# Mutations at the interface between a nanobody and a YrhB domain protein

The starting design was a 118-residue nanobody (VHH) that lay against its target with all three CDR loops and part of its framework. The target was a YrhB domain-containing protein from Alphaproteobacteria. All structures here were computed, and every statement about binding is a prediction from a modelled interface, not a measurement.

Target sequence: MLTQDDAVALAKQHVFRLDPDFVVYAEPIVSGDFGWVFGYESNEFLRTENSGDMLAGNAPLLVERQTGAIHTLGTASPVEFYVENYLRTGDPHSSDCD

Starting nanobody: QVQLVESGGGLVRPGGSLRLSCAASGSISGIFFYGWYRQAPGKQRELVARIFKGGSTEYADSVKGRFTISRDNAKNAVYLQMNSLKPEDTAVYYCNALRYYYGKQVYWGQGTQVTVSS

Structure prediction before any mutation:
Amino acid sequence: MLTQDDAVALAKQHVFRLDPDFVVYAEPIVSGDFGWVFGYESNEFLRTENSGDMLAGNAPLLVERQTGAIHTLGTASPVEFYVENYLRTGDPHSSDCD
Amino acid sequence: QVQLVESGGGLVRPGGSLRLSCAASGSISGIFFYGWYRQAPGKQRELVARIFKGGSTEYADSVKGRFTISRDNAKNAVYLQMNSLKPEDTAVYYCNALRYYYGKQVYWGQGTQVTVSS
């Protein structure tokens, strides 16, 4: 069972491997028994918010409370849609299973 | 869409105080954070303060202990209380908001001028 601080640390490691300039917002977008969903951005954008530095298409990350496994969500639907799919099937991108 | 309107800027002497307000309207459900940024002439825009939907806050080192960001959810308003103002705080102050709804959406206000001068 992870704490939120544990989950933030894992998400930070994950995005750092994508790019050393990437940082994670410590406050989750949503959270629950499943774990946490975090947004991330480039450090350059966070300091200045110049539009040219804003990441495009960087979907939020779901970190599982029990395992620390990370799932990249999507941007085509609300965050809640991907979380609901995850809760139902274990896959945020599942199209059905009702 | 989200509209943000700042107010409360003005001219003040060093050591003085101002309170900036940012009124949010439109589709404000899902706002993840509000922020205040500032831009002085000839400088890049910089973060001043940010407040997340869960209430946590972040501040630039240069304003810690002097500025306080807060929000009133009933009024859909965000405030920046600025105390012990210095000439270095002179800038246009911008309110912004980040919303997670079909991806990321970032909104900006028009800015309000703060001038700290003897």

Residues are numbered sequentially along each chain, not by an antibody scheme.

The binder's Phe32 and Phe33 in CDR1 and Phe52 in CDR2 gathered around target Tyr25, while CDR2 also hydrogen-bonded to target Glu27 and the backbone of Ile29. In CDR3, Tyr100 rested against target Ile29 and Pro60, Tyr101 and Tyr102 covered the target loop from Ala76 to Pro78, and Lys104 formed a salt bridge with target Glu41. Several binder residues, including Tyr37, Arg50 and Asn96, converged on target Glu49.

Each mutant was made from, and compared with, the best design so far, called the incumbent.

## 1. K104P

On a first pass, K104P seemed to hurt predicted binding and was dropped. Besides its salt bridge to target Glu41, Lys104 had hydrogen-bonded to target Asn58 and the backbone of Leu55. Proline has neither the charge nor the reach for these interactions, and it restricts the backbone. Either effect could have mattered, but the mutant had no reliable pose to inspect.

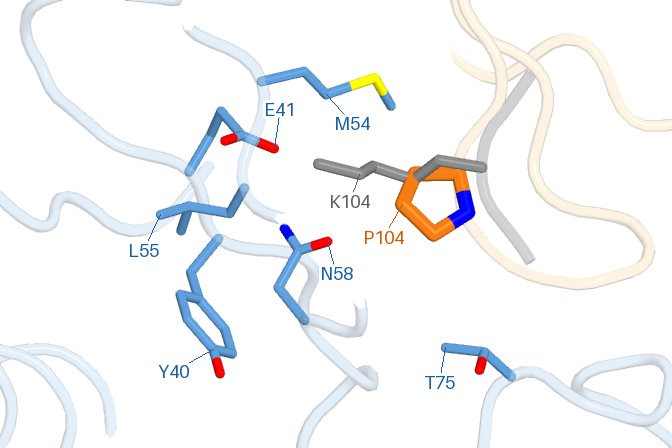
K104P is shown near target Glu41, Leu55 and Asn58, with the old side chain in gray, the new one in orange and target residues in blue. Dashes in these pictures mark polar contacts in a single prediction; the text goes by what most predictions agree on, which may be fewer bonds.

## 2. F33Y and Y101D

According to the prediction, the mutant with F33Y and Y101D bound better than the incumbent, and both mutations were carried forward. In CDR1, Tyr33 stayed against target Tyr25 and added packing and a hydrogen bond with target Glu49. In CDR3, Tyr101 had leaned on target Pro78, whereas Asp101 only grazed Pro78 and Val79.

Elsewhere, binder Tyr37 gained contacts with target Leu46 and Thr48, and binder Tyr102 lost those with target Ala76 and Ser77. Because the mutations came together, this comparison could credit neither alone.

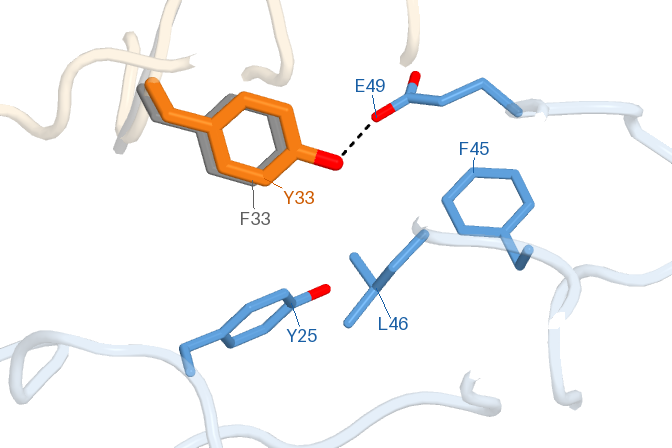
F33Y is shown with target Tyr25, Phe45, Leu46 and Glu49.

## 3. K104P

Within the updated binder, K104P decreased predicted affinity and was not kept. Lys104 had engaged target Glu41, Met54, Leu55 and Asn58, but proline merely brushed target Tyr25, Glu41 and Met54. A new contact between binder Tyr100 and target Val79 apparently did not make up for the lost salt bridge and hydrogen bonds.

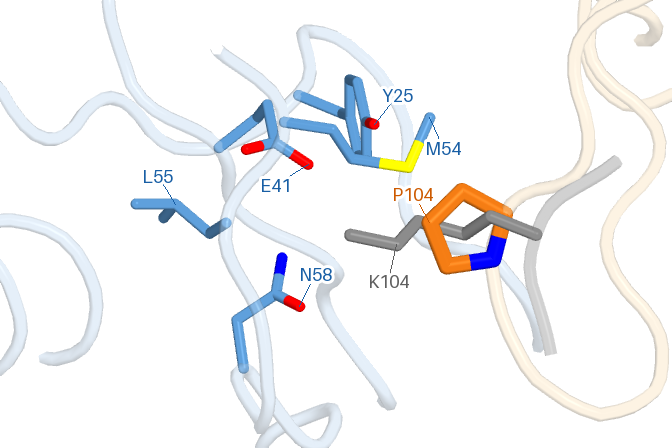
K104P is shown with target Tyr25, Glu41, Met54, Leu55 and Asn58.

## 4. F32E

The F32E mutant gave a large loss in predicted affinity and was discarded. The CDR1 ring of Phe32 had lain across target Tyr25, Glu27, Pro28 and Ile29, where a loop runs into a strand. Glutamate would put a negative charge against largely nonpolar surface and near target Glu27. That was a plausible cause, although the mutant could not be placed with confidence.

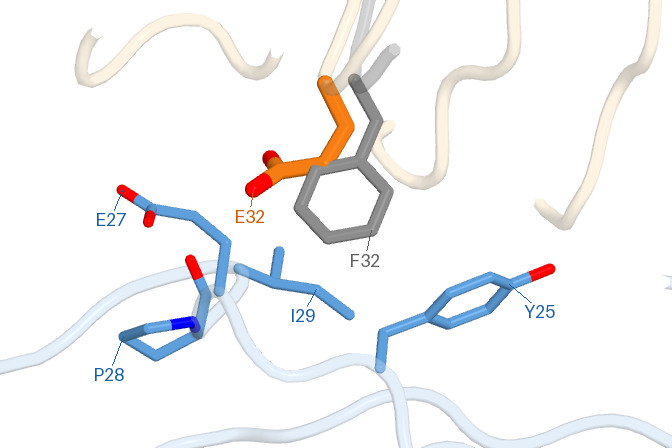
F32E is shown with target Tyr25, Glu27, Pro28 and Ile29.

## 5. Y33H and S56R

The call for Y33H with S56R was that predicted binding went sharply down, so neither was retained. Binder Tyr33 had contacted target Tyr25 and Glu49, and Ser56 in CDR2 had hydrogen-bonded to target Glu27 through both backbone and side chain. Histidine offers a smaller, more polar ring. Arginine complements glutamate in charge but may be too long to replace a close hydroxyl contact. No dependable pose emerged, and the two effects could not be separated.

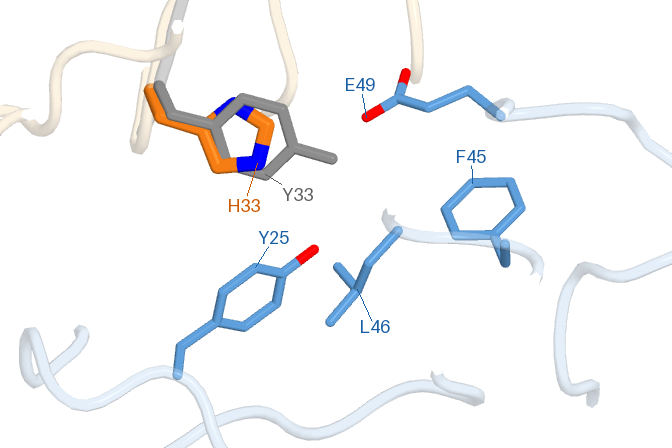
Y33H is shown with target Tyr25, Phe45, Leu46 and Glu49.

## 6. S56T

S56T made the nanobody bind better in the model, and this mutant became the incumbent. Thr56 kept the serine's packing and its backbone and side-chain hydrogen bonds with target Glu27, so the contacts did not explain the gain. Threonine retains the hydroxyl and adds a methyl branch, which may have steadied this part of CDR2.

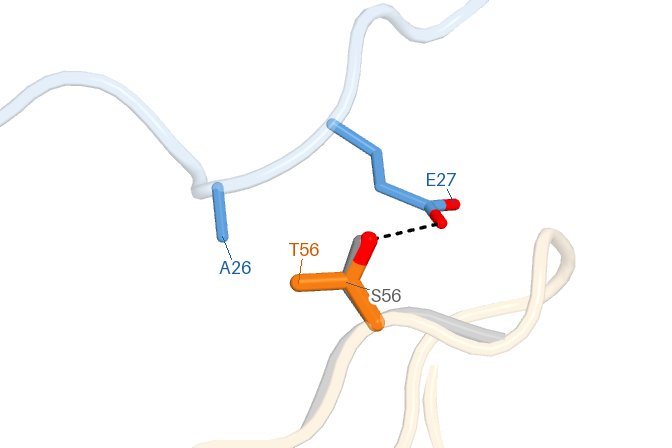
S56T is shown with target Ala26 and Glu27.

## 7. F52L

F52L appeared to hurt predicted binding and was set aside. In CDR2, Phe52 had covered target Tyr25, Ala26 and Glu27. Leucine still met Ala26 and Glu27 but lost Tyr25. Although binder Lys53 regained a hydrogen bond to the backbone of target Ile29, the result suggested that the broader aromatic side chain was worth more.

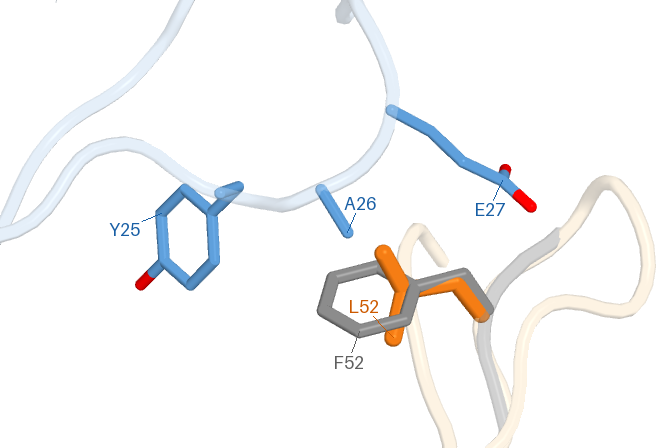
F52L is shown with target Tyr25, Ala26 and Glu27.

## 8. R99N

According to the prediction, the R99N mutant bound worse than the incumbent, and Arg99 stayed. Neither side chain at this CDR3 position made lasting contact with the target. Binder Arg50 lost its packing against target Leu46, but the contacts offered no direct explanation. An effect on loop shape or overall charge was possible.

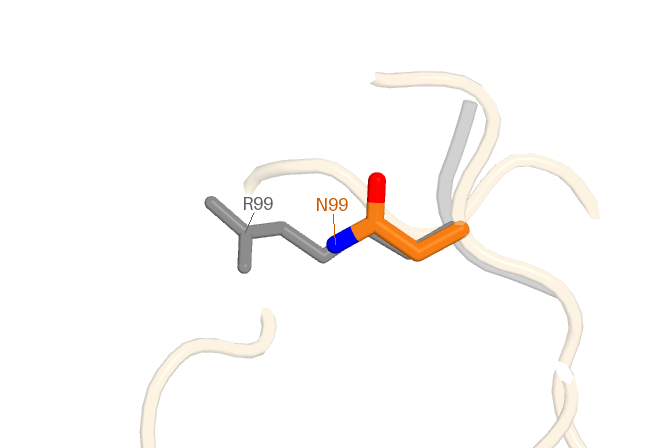
R99N is shown with no target residue close enough to be drawn.

## 9. R50F

Within CDR2, R50F lowered the computed affinity and was rejected. Arg50 had formed a salt bridge with target Glu49 and had both packed against target Leu46 and hydrogen-bonded to its backbone. Phenylalanine preserved only the packing. Framework Arg45 also lost its hydrogen bonds to the target backbone at Thr48 and Glu49. New contacts elsewhere, such as binder Leu98 against target Tyr25, apparently did not replace these polar interactions.

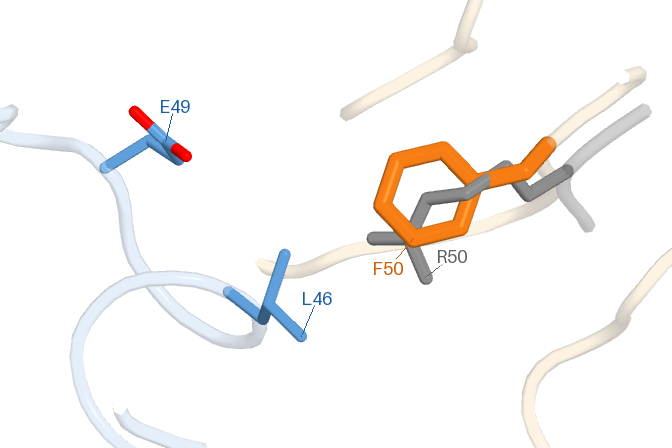
R50F is shown with target Leu46 and Glu49.

## 10. Y33F

The Y33F mutant, which restored the original CDR1 residue, gave a gain in predicted affinity and became the incumbent. Phe33 remained against target Tyr25 but no longer engaged target Glu49, and the pose shifted. Binder Tyr37 lost its hydrogen bonds to target Leu46 and Glu49. In exchange, binder Arg50 formed a salt bridge with target Glu41, Leu98 met target Tyr25, and Tyr100 made a backbone-to-backbone hydrogen bond with target Val79.

Giving up a hydrogen bond thus seemed to permit a better overall fit. The result also hinted that Y101D had driven the gain in mutant 2, although it was never tested alone. S56T and Y101D remained in place.

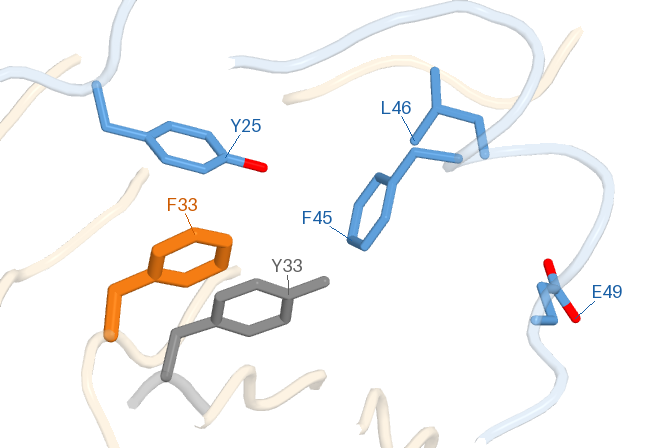
Y33F is shown with target Tyr25, Phe45, Leu46 and Glu49.

## 11. K53V

For K53V, predicted binding was down by a wide margin, and the incumbent stood. Both lysine and valine at this CDR2 position only skimmed target Glu27, so direct contacts did not account for the loss. However, binder Gly55 lost its backbone hydrogen bond to target Glu27, Arg50 its salt bridge to target Glu41, and Leu98 its contact with target Tyr25. The branched valine may have disturbed the turn, or the positive charge may have mattered near this acidic surface.

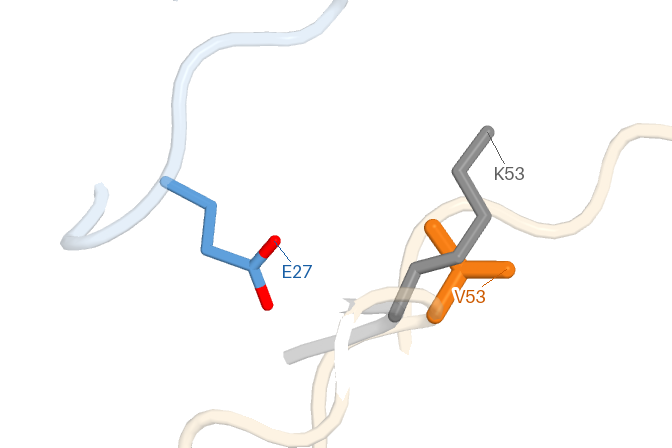
K53V is shown with target Glu27.

## 12. F32E and K104P

Together, F32E and K104P made the nanobody bind far worse in the model, and both were dropped. In the incumbent, Phe32 still covered target Tyr25 and Glu27 through Ile29, while Lys104 now lay against target Thr75 and shared a backbone hydrogen bond with it. The mutations would be expected to disturb both sites, but no trustworthy pose was obtained.

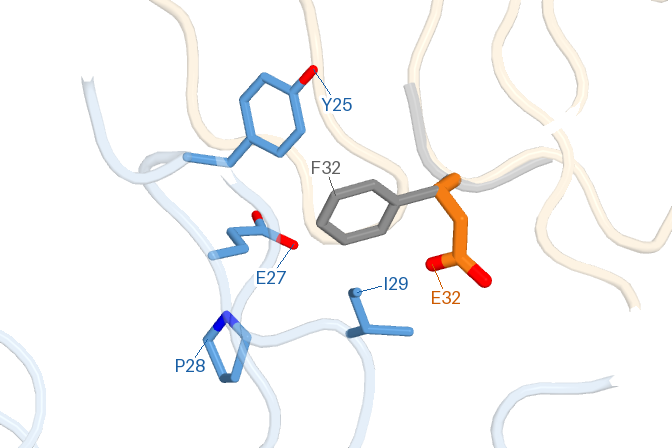
F32E is shown with target Tyr25, Glu27, Pro28 and Ile29, with the mutant laid onto the earlier design's pose.

## 13. R99N

Retested on this incumbent, R99N again seemed to hurt predicted binding and was not adopted. Binder position 99 still had no persistent target contact, but its neighbour Tyr100 lost the backbone hydrogen bond to target Val79. As in mutant 8, the effect looked indirect, perhaps arising from the way arginine supported CDR3.

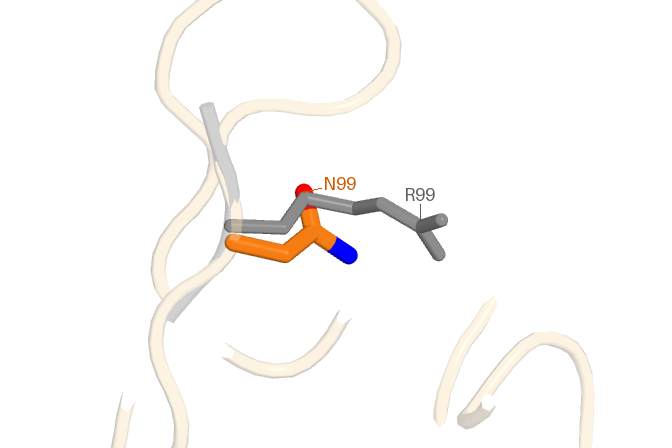
R99N is shown without target residues, none being near enough to draw.

## 14. F32E

According to the prediction, the F32E mutant bound far worse than the incumbent, which was retained. The mutation removed the ring that had covered target Tyr25, Glu27, Pro28 and Ile29, and the model found no convincing placement. F32E was therefore enough for a large predicted loss without the proline that accompanied it in mutant 12.

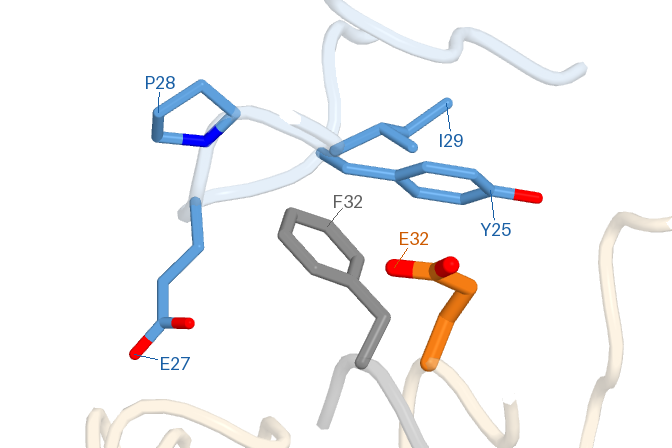
F32E is shown beside target Tyr25, Glu27, Pro28 and Ile29.

## 15. T56K and Y100L

Within the binder, T56K and Y100L together greatly decreased predicted affinity and were discarded. Thr56 had hydrogen-bonded to target Glu27, and Tyr100 had rested on a nonpolar patch formed by target Ile29, Pro60 and Val79. Lysine lacks the short hydroxyl side chain, and leucine offers less surface than tyrosine. The pose was uncertain and neither mutation was tested alone, so either or both could have been responsible.

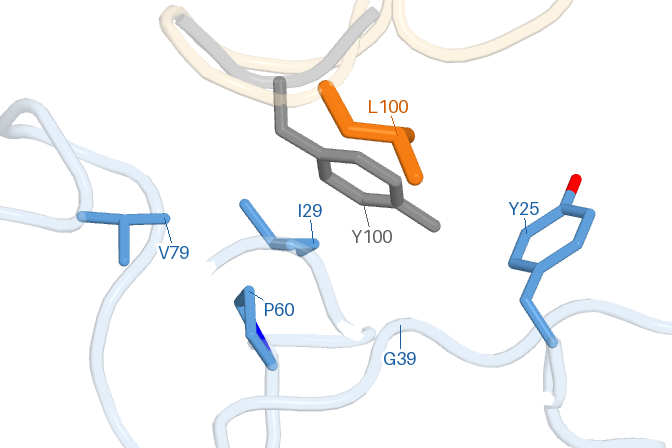
Y100L is shown with target Tyr25, Ile29, Gly39, Pro60 and Val79.

## 16. F32E and R99N

The mutant combining F32E and R99N gave a large predicted affinity loss and was not kept. Of the target residues that Phe32 had covered, Glu32 retained only a faint contact with Ile29. Asn99 made no steady target contact, and binder Tyr100 again lost its backbone bond to target Val79. Each mutation had been unfavorable alone, with F32E the more damaging.

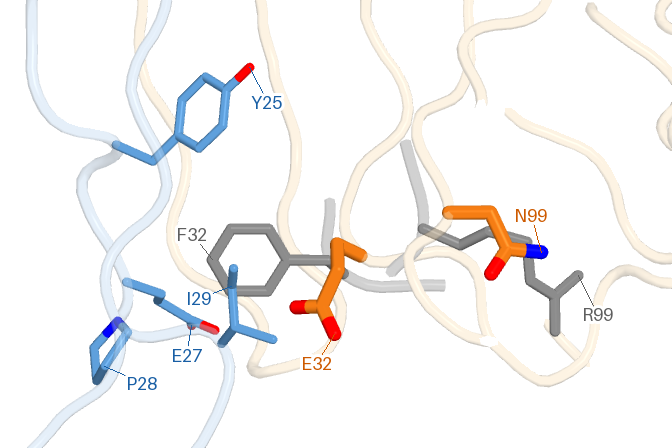
F32E and R99N are shown with target Tyr25, Glu27, Pro28 and Ile29.

## 17. K104P

The call for K104P on this incumbent was a steep fall in predicted binding, and Lys104 stayed. Proline lost the backbone hydrogen bond to target Thr75 and scarcely reached that residue. Binder Tyr100 also lost its bond to target Val79, although Tyr102 gained contact with target Ser77 and Pro78.

Proline had now been unfavorable whether Lys104 faced target Glu41 or Thr75. Its rigid ring and missing backbone NH may have suited CDR3 poorly in either arrangement.

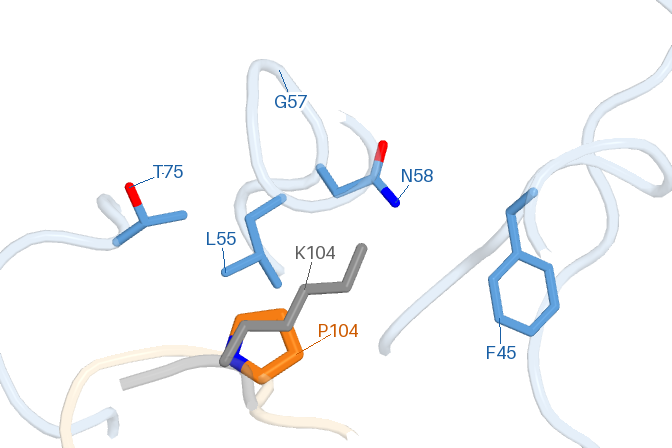
K104P is shown with target Phe45, Leu55, Gly57, Asn58 and Thr75.

## 18. K53V and Q105S

K53V with Q105S made the modelled binding far worse, and neither was carried forward. Binder position 53 stayed at the fringe of target Glu27, and position 105 in CDR3 had no stable target contact before or after. The pose shifted, restoring hydrogen bonds from binder Tyr37 to target Leu46 and Glu49 while breaking the links from Arg50 to target Glu41, Leu98 to target Tyr25 and the Tyr100 backbone to target Val79. K53V alone had already caused a large predicted loss, leaving the effect of Q105S unknown.

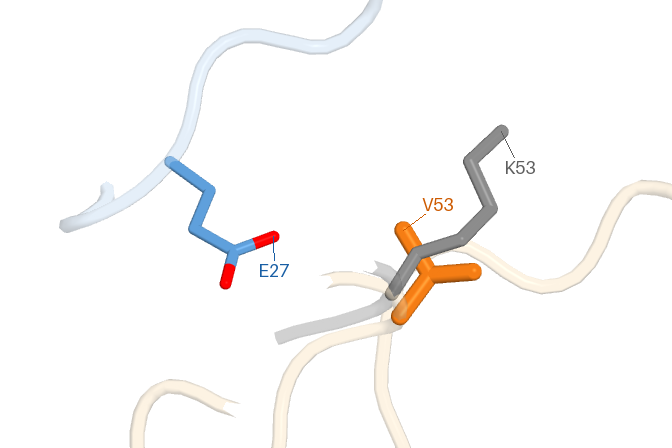
K53V is shown beside target Glu27.

## 19. F32L

F32L seemed to hurt predicted binding severely and was rejected. Leu32 kept contact with target Tyr25 and Ile29 but lost Glu27 and Pro28. The pose shifted, with binder Tyr37 again hydrogen-bonding to target Leu46 and Glu49, Arg50 losing its salt bridge to target Glu41, and Tyr100 leaving target Val79. Taken with F32E, this suggested that position 32 needed the breadth of an aromatic ring as well as nonpolar character.

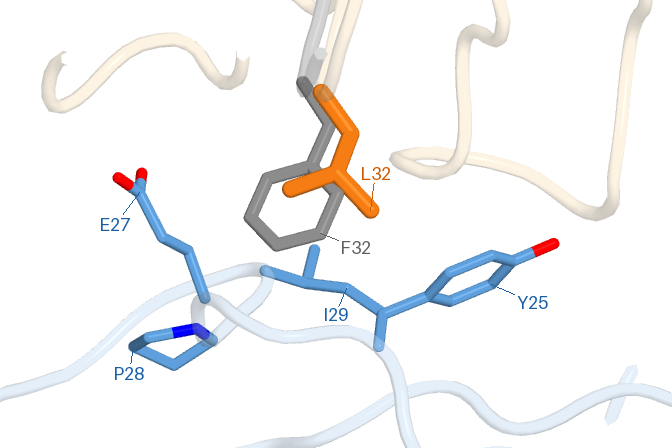
F32L is shown with target Tyr25, Glu27, Pro28 and Ile29.

## The final design

The best design overall was mutant 10, which differed from the start by S56T and Y101D. It was predicted to bind far better than the starting nanobody, and its interface was modelled with moderate confidence.

Final nanobody: QVQLVESGGGLVRPGGSLRLSCAASGSISGIFFYGWYRQAPGKQRELVARIFKGGTTEYADSVKGRFTISRDNAKNAVYLQMNSLKPEDTAVYYCNALRYDYGKQVYWGQGTQVTVSS

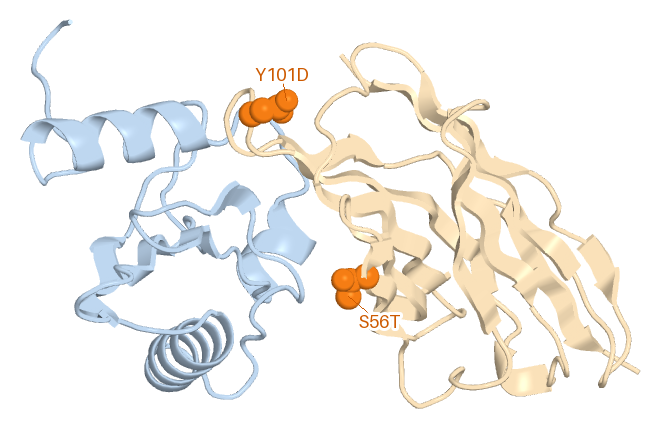
The whole final complex is shown with the target in pale blue, the binder in pale orange and the side chains changed by S56T and Y101D as orange spheres.

## What the predictions favored

The predictions favored aromatic cover over the target stretch from Tyr25 to Ile29, supplied by binder Phe32, Phe33 and Phe52, with Tyr100 extending onto target Pro60 and Val79. Target Glu27 was held by the backbone of binder residues 54 to 56 and a short hydroxyl side chain at 56, where threonine outperformed serine. Binder Arg50 supplied a positive partner for target Glu41, and CDR3 bonded backbone to backbone with target Thr75 and Val79. Binder position 101 accepted aspartate and did not appear to need a ring.

The predictions argued against glutamate at binder position 32, leucine at 32 or 52, phenylalanine at 50 and proline at 104, and preferred phenylalanine to tyrosine at 33 despite the lost hydrogen bond. They also favored keeping binder Lys53 and Arg99, which had little or no direct target contact but were costly to replace with valine and asparagine, respectively.